# Fitting a minibinder to an ABM domain

Exposed leucine and methionine side chains offer a binder something to bury, but at this site they share a mostly helical surface with polar and charged groups. Covering one kind without stranding the other is the chemical problem. The target is an ABM domain-containing protein from Chloroflexota, and the binder is a three-helix protein of 75 residues.

Target sequence: MYGTIARMRIKPGAEALFRAQMDAMGNMSLQGHGWISTMIYQSDSDPREVWMAVTFESREAYHANAQRPNQHMHYLLMRGCIEEDPEWHDGEIVAQMPAGWLDRTRDAEGARQAQRSSATETAGA

Starting binder: SEHSKEEIEEILELLRAIVNAIIENPDGDFDLDEVIEYMREGKEYYKKENPENYEIFKKEVETAIKKLEEYKKKQ

The predicted pose of the binder on its target:
């Protein structure tokens, strides 16, 4: 998995415009192009500072999406509500641990152990 | 084209959302000249990169610019 963590600063008075653009982008058909998720969080210390975390299935999918003309169009329209270019922090996603991940890991490990034990008993017979 | 009708519709929806957000938020402090200029830049980019769908995009972006220019006059 591959993606970016981007920092942006919303222009004073442009908060509603930024939100409308984010809502419209959330309805887009990115789901067919290796996109997994986008999270946008507002900083507690500065309500005009936002962080965007975007996750794609692969580095190739991420870069292919970045080369789409639609992505440049989205960027141009976004520049109307942010003070400067986003800070892009592209990188490999080395771990992702959603809720219940630990329990699924223990369940899968237990299943492998049980299957291994069953196979040993059959072979011993 | 490999760019589907869905992709052009996405950009058109975004243009409409921008216009609506500006008009529906009269207390907002929007730089309308800058927004319009980015829309004009986007028009030239789209003409170059997606000429097959440019006429549809052109109609919608020019409508959006006109709406914002009329709104600006009322400010």
């Amino acid at each position: 998995m591959y993606g970016t963590i981007a920092r942006m600063r919303i222009k004073p008075g442009a908060e509603a415009l930024f939100r409308a653009q984010m809502d419209a982008m959330g309805n887009m058909s990115l789901q067919g192009h290796g996109w997994i998720s986008t999270m946008i969080y507002q900083s507690d210390s500065d309500p005009r500072e936002v962080w965007m975390a975007v996750t794609f299935e692969s580095r190739e999918a991420y870069h292919a999406n970045a080369q789409r003309p639609n992505q440049h169009m989205h960027y141009l329209l976004m520049r109307g509500c942010i003070e400067e270019d986003p800070e892009w922090h592209d990188g490999e996603i080395v771990a992702q641990m959603p809720a219940g991940w630990l329990d699924r890991t223990r369940d899968a490990e237990g299943a492998r152990q049980a299957q291994r034990s069953s196979a040993t008993e059959t072979a011993g017979a | 084209s490999e760019h589907s009708k869905e992709e052009i519709e996405e950009i058109l929806e975004l243009l409409r959302a921008i216009v609506n957000a500006i008009i529906e938020n009269p207390d907002g402090d929007f730089d309308l000249d800058e927004v319009i200029e980015y829309m004009r830049e986007g028009k030239e980019y789209y003409k170059k990169e997606n000429p097959e769908n440019y006429e549809i995009f052109k109609k919608e972006v020019e409508t959006a610019i006109k709406k914002l220019e009329e709104y600006k006059k009322k400010q």

All structures and outcomes here come from computation, not measurement. Each trial changes the binder and is compared with the parent sequence, the best design so far.

## Trial 1: F57Y

Problem: F57, in binder helix 3, packs against target M73. What does adding a hydroxyl do?

Solution: Computed binding holds steady, and the parent sequence stays. Y57 still meets M73, so either ring seems to serve.

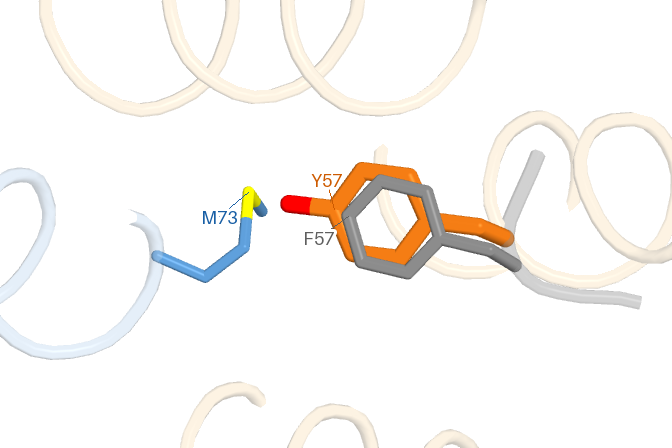
F57Y beside target M73, with the old side chain gray, the new one orange and the target blue. Each close-up shows one of several predicted models, with close polar atoms joined by dashes; the text goes by what most predictions agree on, which may be fewer bonds.

## Trial 2: E10V, I11V, L14I

Problem: In helix 1, E10 touches target M28 and S29, I11 meets N70, M73 and H74, and L14 meets Q21, H74 and L77. How do these β-branched replacements fare?

Solution: The calculation disfavors them. No reliable pose emerges, so no single change can be blamed.

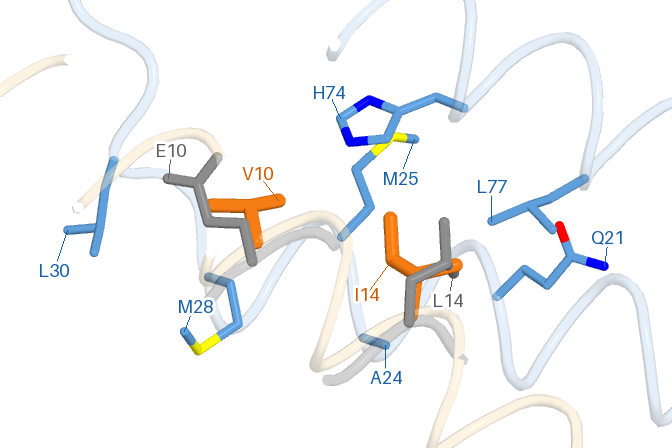
L14I and E10V near target Q21, M28, H74 and L77.

## Trial 3: L15M, D29Y

Problem: L15 rests on target L77, while loop residue D29 hydrogen-bonds to G13, backbone to backbone. What happens with methionine and tyrosine?

Solution: Computed binding falls sharply. The binder's placement becomes uncertain, leaving the cause unresolved.

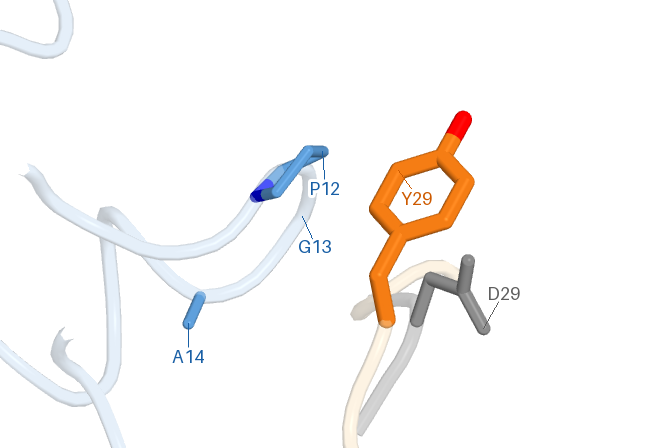
D29Y, overlaid on the earlier pose, near target P12, G13 and A14.

## Trial 4: F30I

Problem: Loop residue F30 covers target A14 and L17. Does the ring matter?

Solution: The modelled interaction is essentially unchanged, and the parent sequence stays. I30 reaches the same partners, although binder D29 loses its backbone bond. Nonpolar bulk may suffice.

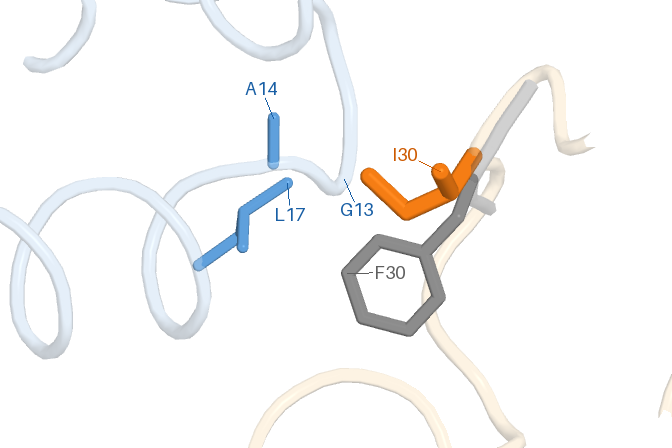
F30I beside target G13, A14 and L17.

## Trial 5: L15V, Y38E, Y45Q

Problem: L15 touches target L77. In helix 2, Y38 lies on L76, R79 and G80, and Y45 on P69, H72 and M73. What follows from shrinking all three?

Solution: The changes are predicted to destabilize the complex severely. No dependable pose remains, perhaps because so much nonpolar surface disappears.

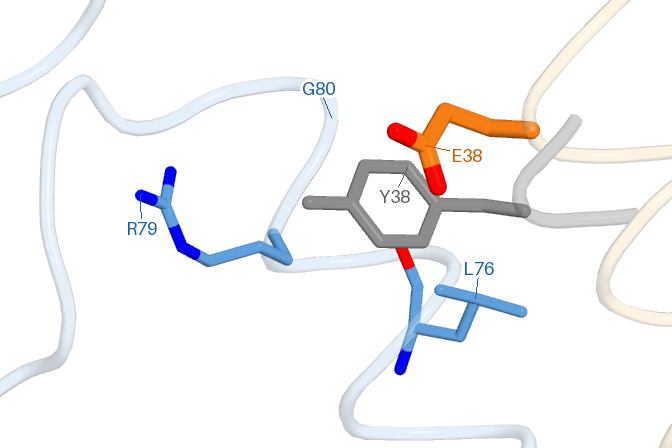
Y38E near target L76, R79 and G80.

## Trial 6: Y38K, Y46H, E55P

Problem: Y38 covers target L76, R79 and G80, Y46 touches M73, and E55 has no lasting partner. How do lysine, histidine and proline compare?

Solution: Computed binding goes up, making this the parent sequence. K38 lies on L76 and L77, presumably using its hydrocarbon stem. H46 meets P69 and hydrogen-bonds to N70, while P55 stays off the target. Binder E10 takes over the R68 salt bridge from E7 and also bonds to N70. Better polar pairing may contribute, but no change is isolated.

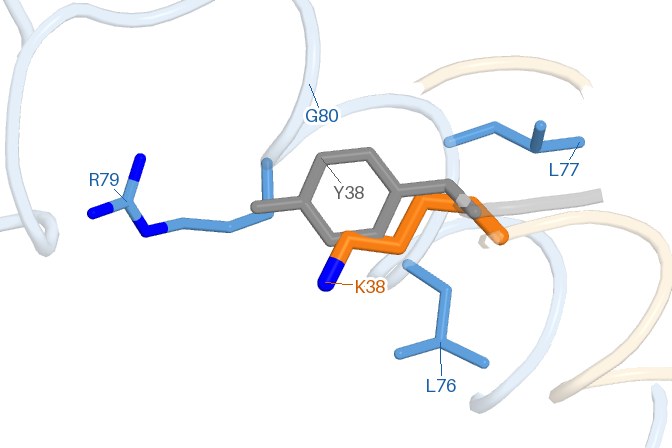
Y38K beside target L76, L77, R79 and G80.

## Trial 7: H3Y, E9W, I11M

Problem: H3 and E9 have no regular target contact, while I11 packs against N70 and M73. What do two aromatics and a methionine bring?

Solution: The modelled interaction gets weaker. Y3 reaches P69 and W9 finds no partner. M11 loses M73, and binder E10 loses its N70 hydrogen bond, either of which could matter.

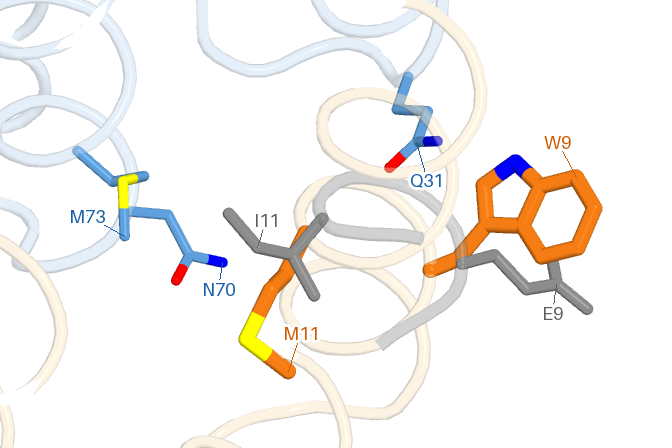
I11M and E9W with target Q31, N70 and M73.

## Trial 8: I56P, K67L

Problem: Neither I56 nor K67, both in helix 3, steadily touches the target. Can changing them matter?

Solution: The calculation favors the pair, which joins the parent sequence. Neither new residue engages the target, so contacts do not explain the gain.

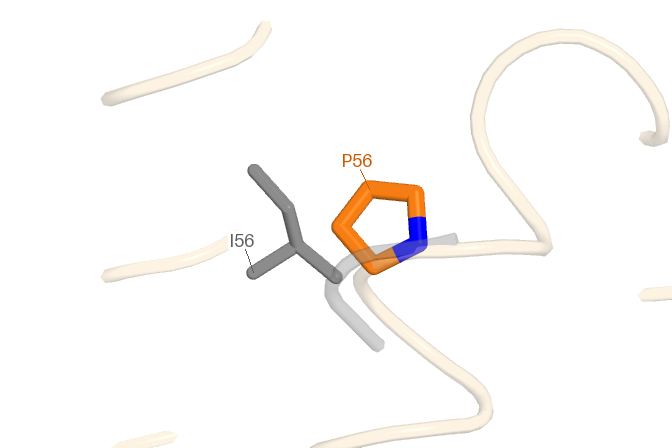
I56P, with no target residue close enough to draw.

## Trial 9: H46Q, F57E

Problem: H46 sits against target P69, and F57 against M73. Can glutamine and glutamate stand in?

Solution: Computed binding drops steeply. Q46 hydrogen-bonds to N70 and the P69 backbone, but E57 leaves M73 and only grazes N70. Trading a ring for a charge beside methionine may be the cost.

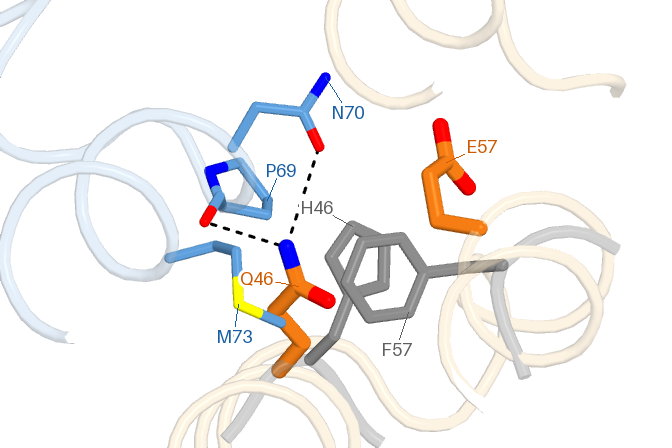
H46Q and F57E near target P69, N70 and M73.

## Trial 10: I11A, E13N, K38L

Problem: I11 contacts target N70 and M73, E13 contacts M28, and K38 spans L76 and G80. What do shorter side chains do?

Solution: They are expected to hurt considerably. A11 merely brushes N70, N13 leaves M28, and L38 keeps only L76. Lost reach is a plausible shared cause.

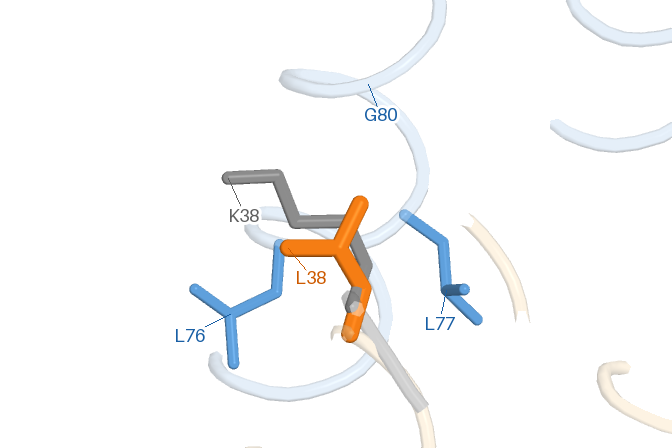
K38L beside target L76, L77 and G80.

## Trial 11: E13L, G42D

Problem: E13 leans on target M28, and G42 in helix 2 grazes M73 and L76. How are leucine and aspartate received?

Solution: The calculation strongly disfavors them and gives no trustworthy pose. Aspartate may crowd a charge against nonpolar residues, though it is not tested alone.

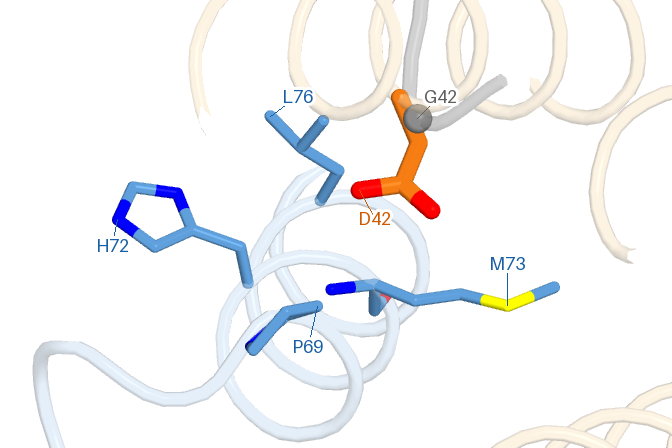
G42D near target P69, H72, M73 and L76.

## Trial 12: E13A, F30Y

Problem: E13 touches target M28, and F30 touches L17. What comes of trimming one and enlarging the other?

Solution: Computed binding goes down. Y30 meets A14 and L17, but A13 loses M28 and binder L14 slips off M73. Those losses may outweigh the added packing.

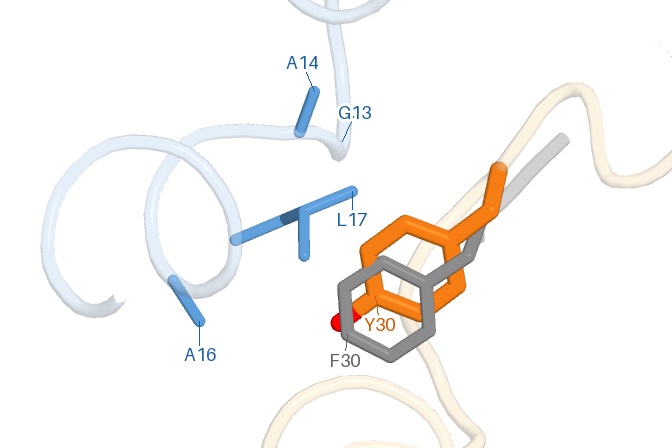
F30Y beside target G13, A14, A16 and L17.

## Trial 13: E7Y, A21H, D29H

Problem: In this parent sequence, E7 forms a salt bridge with target R68 and hydrogen-bonds to N70. A21 skims A16, L17 and A20, and D29 skims P12 and G13. What do rings offer?

Solution: They are predicted to destabilize the complex. H21 packs more fully, H29 stays marginal, and Y7 still bonds to N70. Tyrosine cannot form the salt bridge, a possible reason.

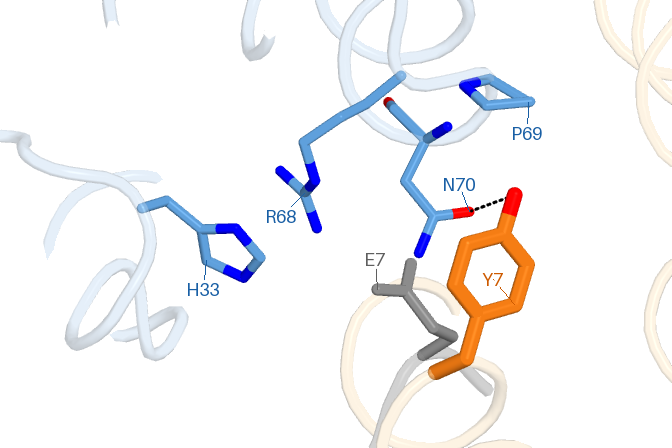
E7Y with target H33, R68, P69 and N70.

## Trial 14: L14V, Y45R

Problem: L14 nestles among target Q21, M73, H74 and L77, while Y45 covers P69 and H72. How do valine and arginine fit?

Solution: The modelled interaction gets much weaker. V14 touches only A24 and H74, and R45 loses P69. Both probably leave nonpolar surface less well covered.

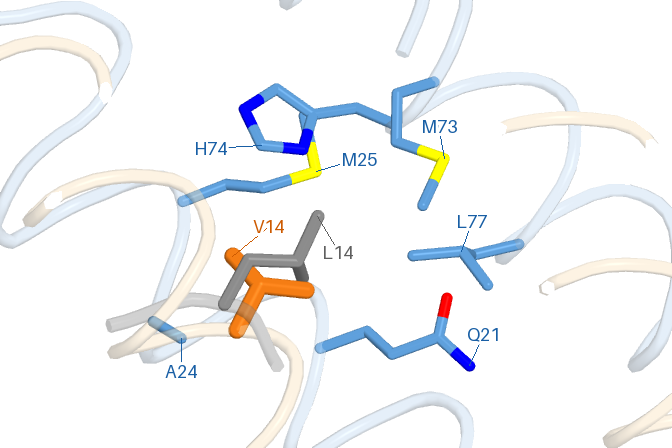
L14V among target Q21, A24, M73, H74 and L77.

## Trial 15: G28E

Problem: Loop residue G28 has no consistent target contact. What does a side chain do here?

Solution: It is expected to help, and E28 enters the parent sequence. It only brushes target G13, too little to explain the result. Replacing glycine might stiffen the loop.

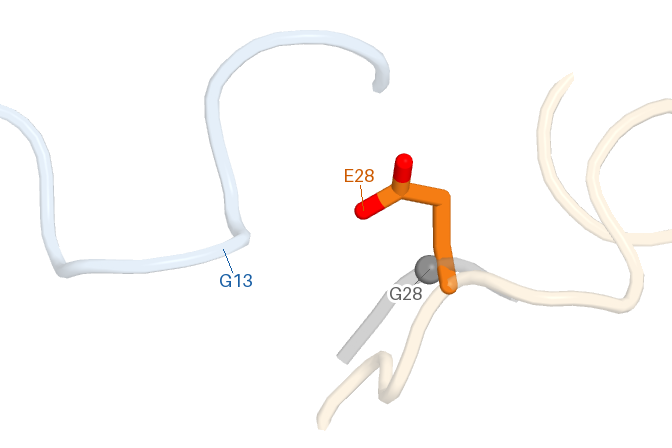
G28E near target G13.

## Trial 16: I11V

Problem: I11 bridges target N70 and M73. Does one carbon make a difference?

Solution: Computed binding goes down. V11 keeps N70, but both it and binder L14 lose M73. Since alanine and methionine also miss M73, isoleucine's shape probably matters as well as its size.

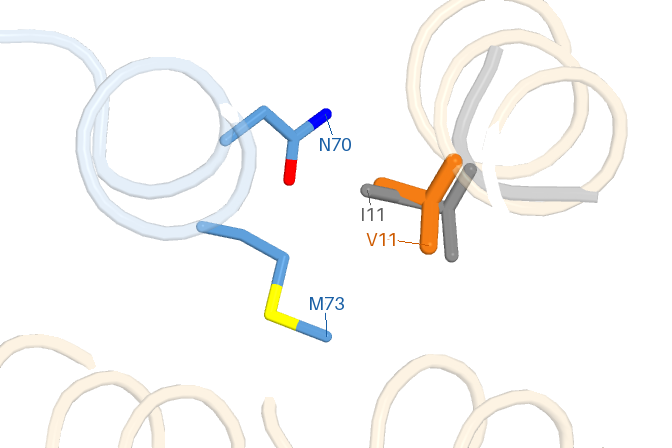
I11V beside target N70 and M73.

## Trial 17: I11V, Y71F

Problem: I11 meets target N70 and M73, while Y71 in helix 3 has no steady partner. What do the changes do together?

Solution: The pair is disfavored by the calculation. F71 stays off the target, V11 again misses M73, and binder V61 loses it too. Valine alone could account for the decline.

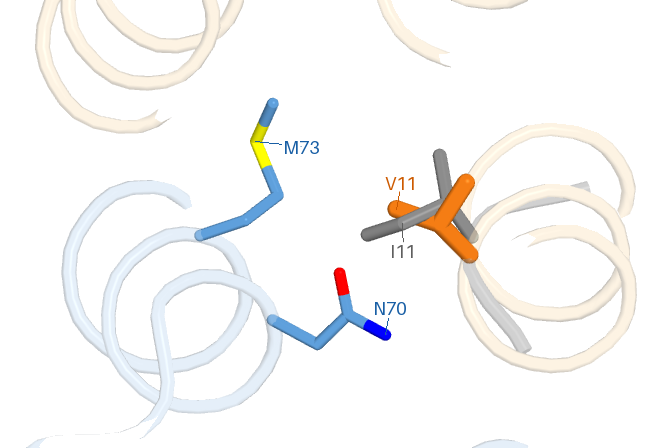
I11V with target N70 and M73.

## Trial 18: N50A

Problem: Loop residue N50 packs against target P69. Is its amide needed?

Solution: Computed binding stays level, and the parent sequence is kept. A50 scarcely reaches P69, suggesting that this contact contributes little.

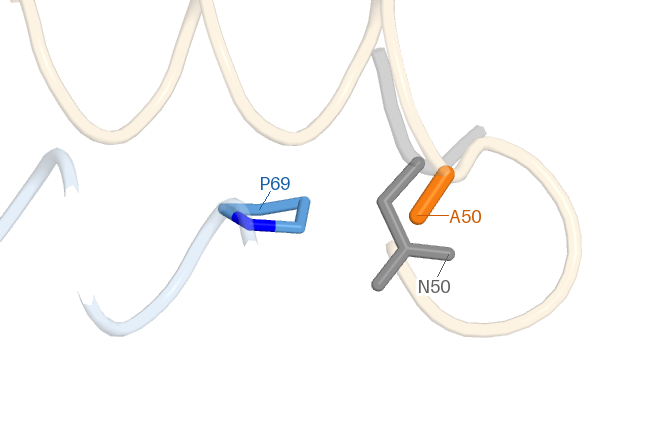
N50A near target P69.

## What the target wants

The best design, from trial 15, carries G28E, Y38K, Y46H, E55P, I56P and K67L. Its modelled interface is confident, and its predicted binding is far better than at the start.

Final binder: SEHSKEEIEEILELLRAIVNAIIENPDEDFDLDEVIEKMREGKEYHKKENPENYPPFKKEVETAIKLLEEYKKKQ

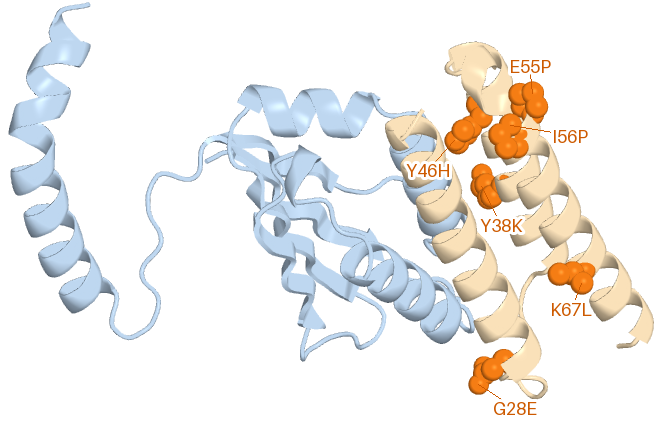
The final complex, target pale blue and binder pale orange, with side chains that differ from the start as orange spheres.

The predictions favor nonpolar packing around target M73 and L77. Isoleucine at binder position 11 has the most direct support, with L14, M39 and V61 completing the modelled cover. Position 57 accepts either aromatic tried, and position 30 accepts phenylalanine or isoleucine over target L17.

At the edges, the favored design pairs binder E7 and E10 with target R68, and binder E34 with target K11. Binder H46 hydrogen-bonds to target N70, Y45 covers P69 and H72, and the long K38 lies across L76 and L77.

The calculations argue against shortening position 11. More tentatively, because the changes come in groups, they discourage shrinking position 14, removing the acid at 7 or the ring at 45, and placing acids at 42 or 57, near the target's nonpolar patch.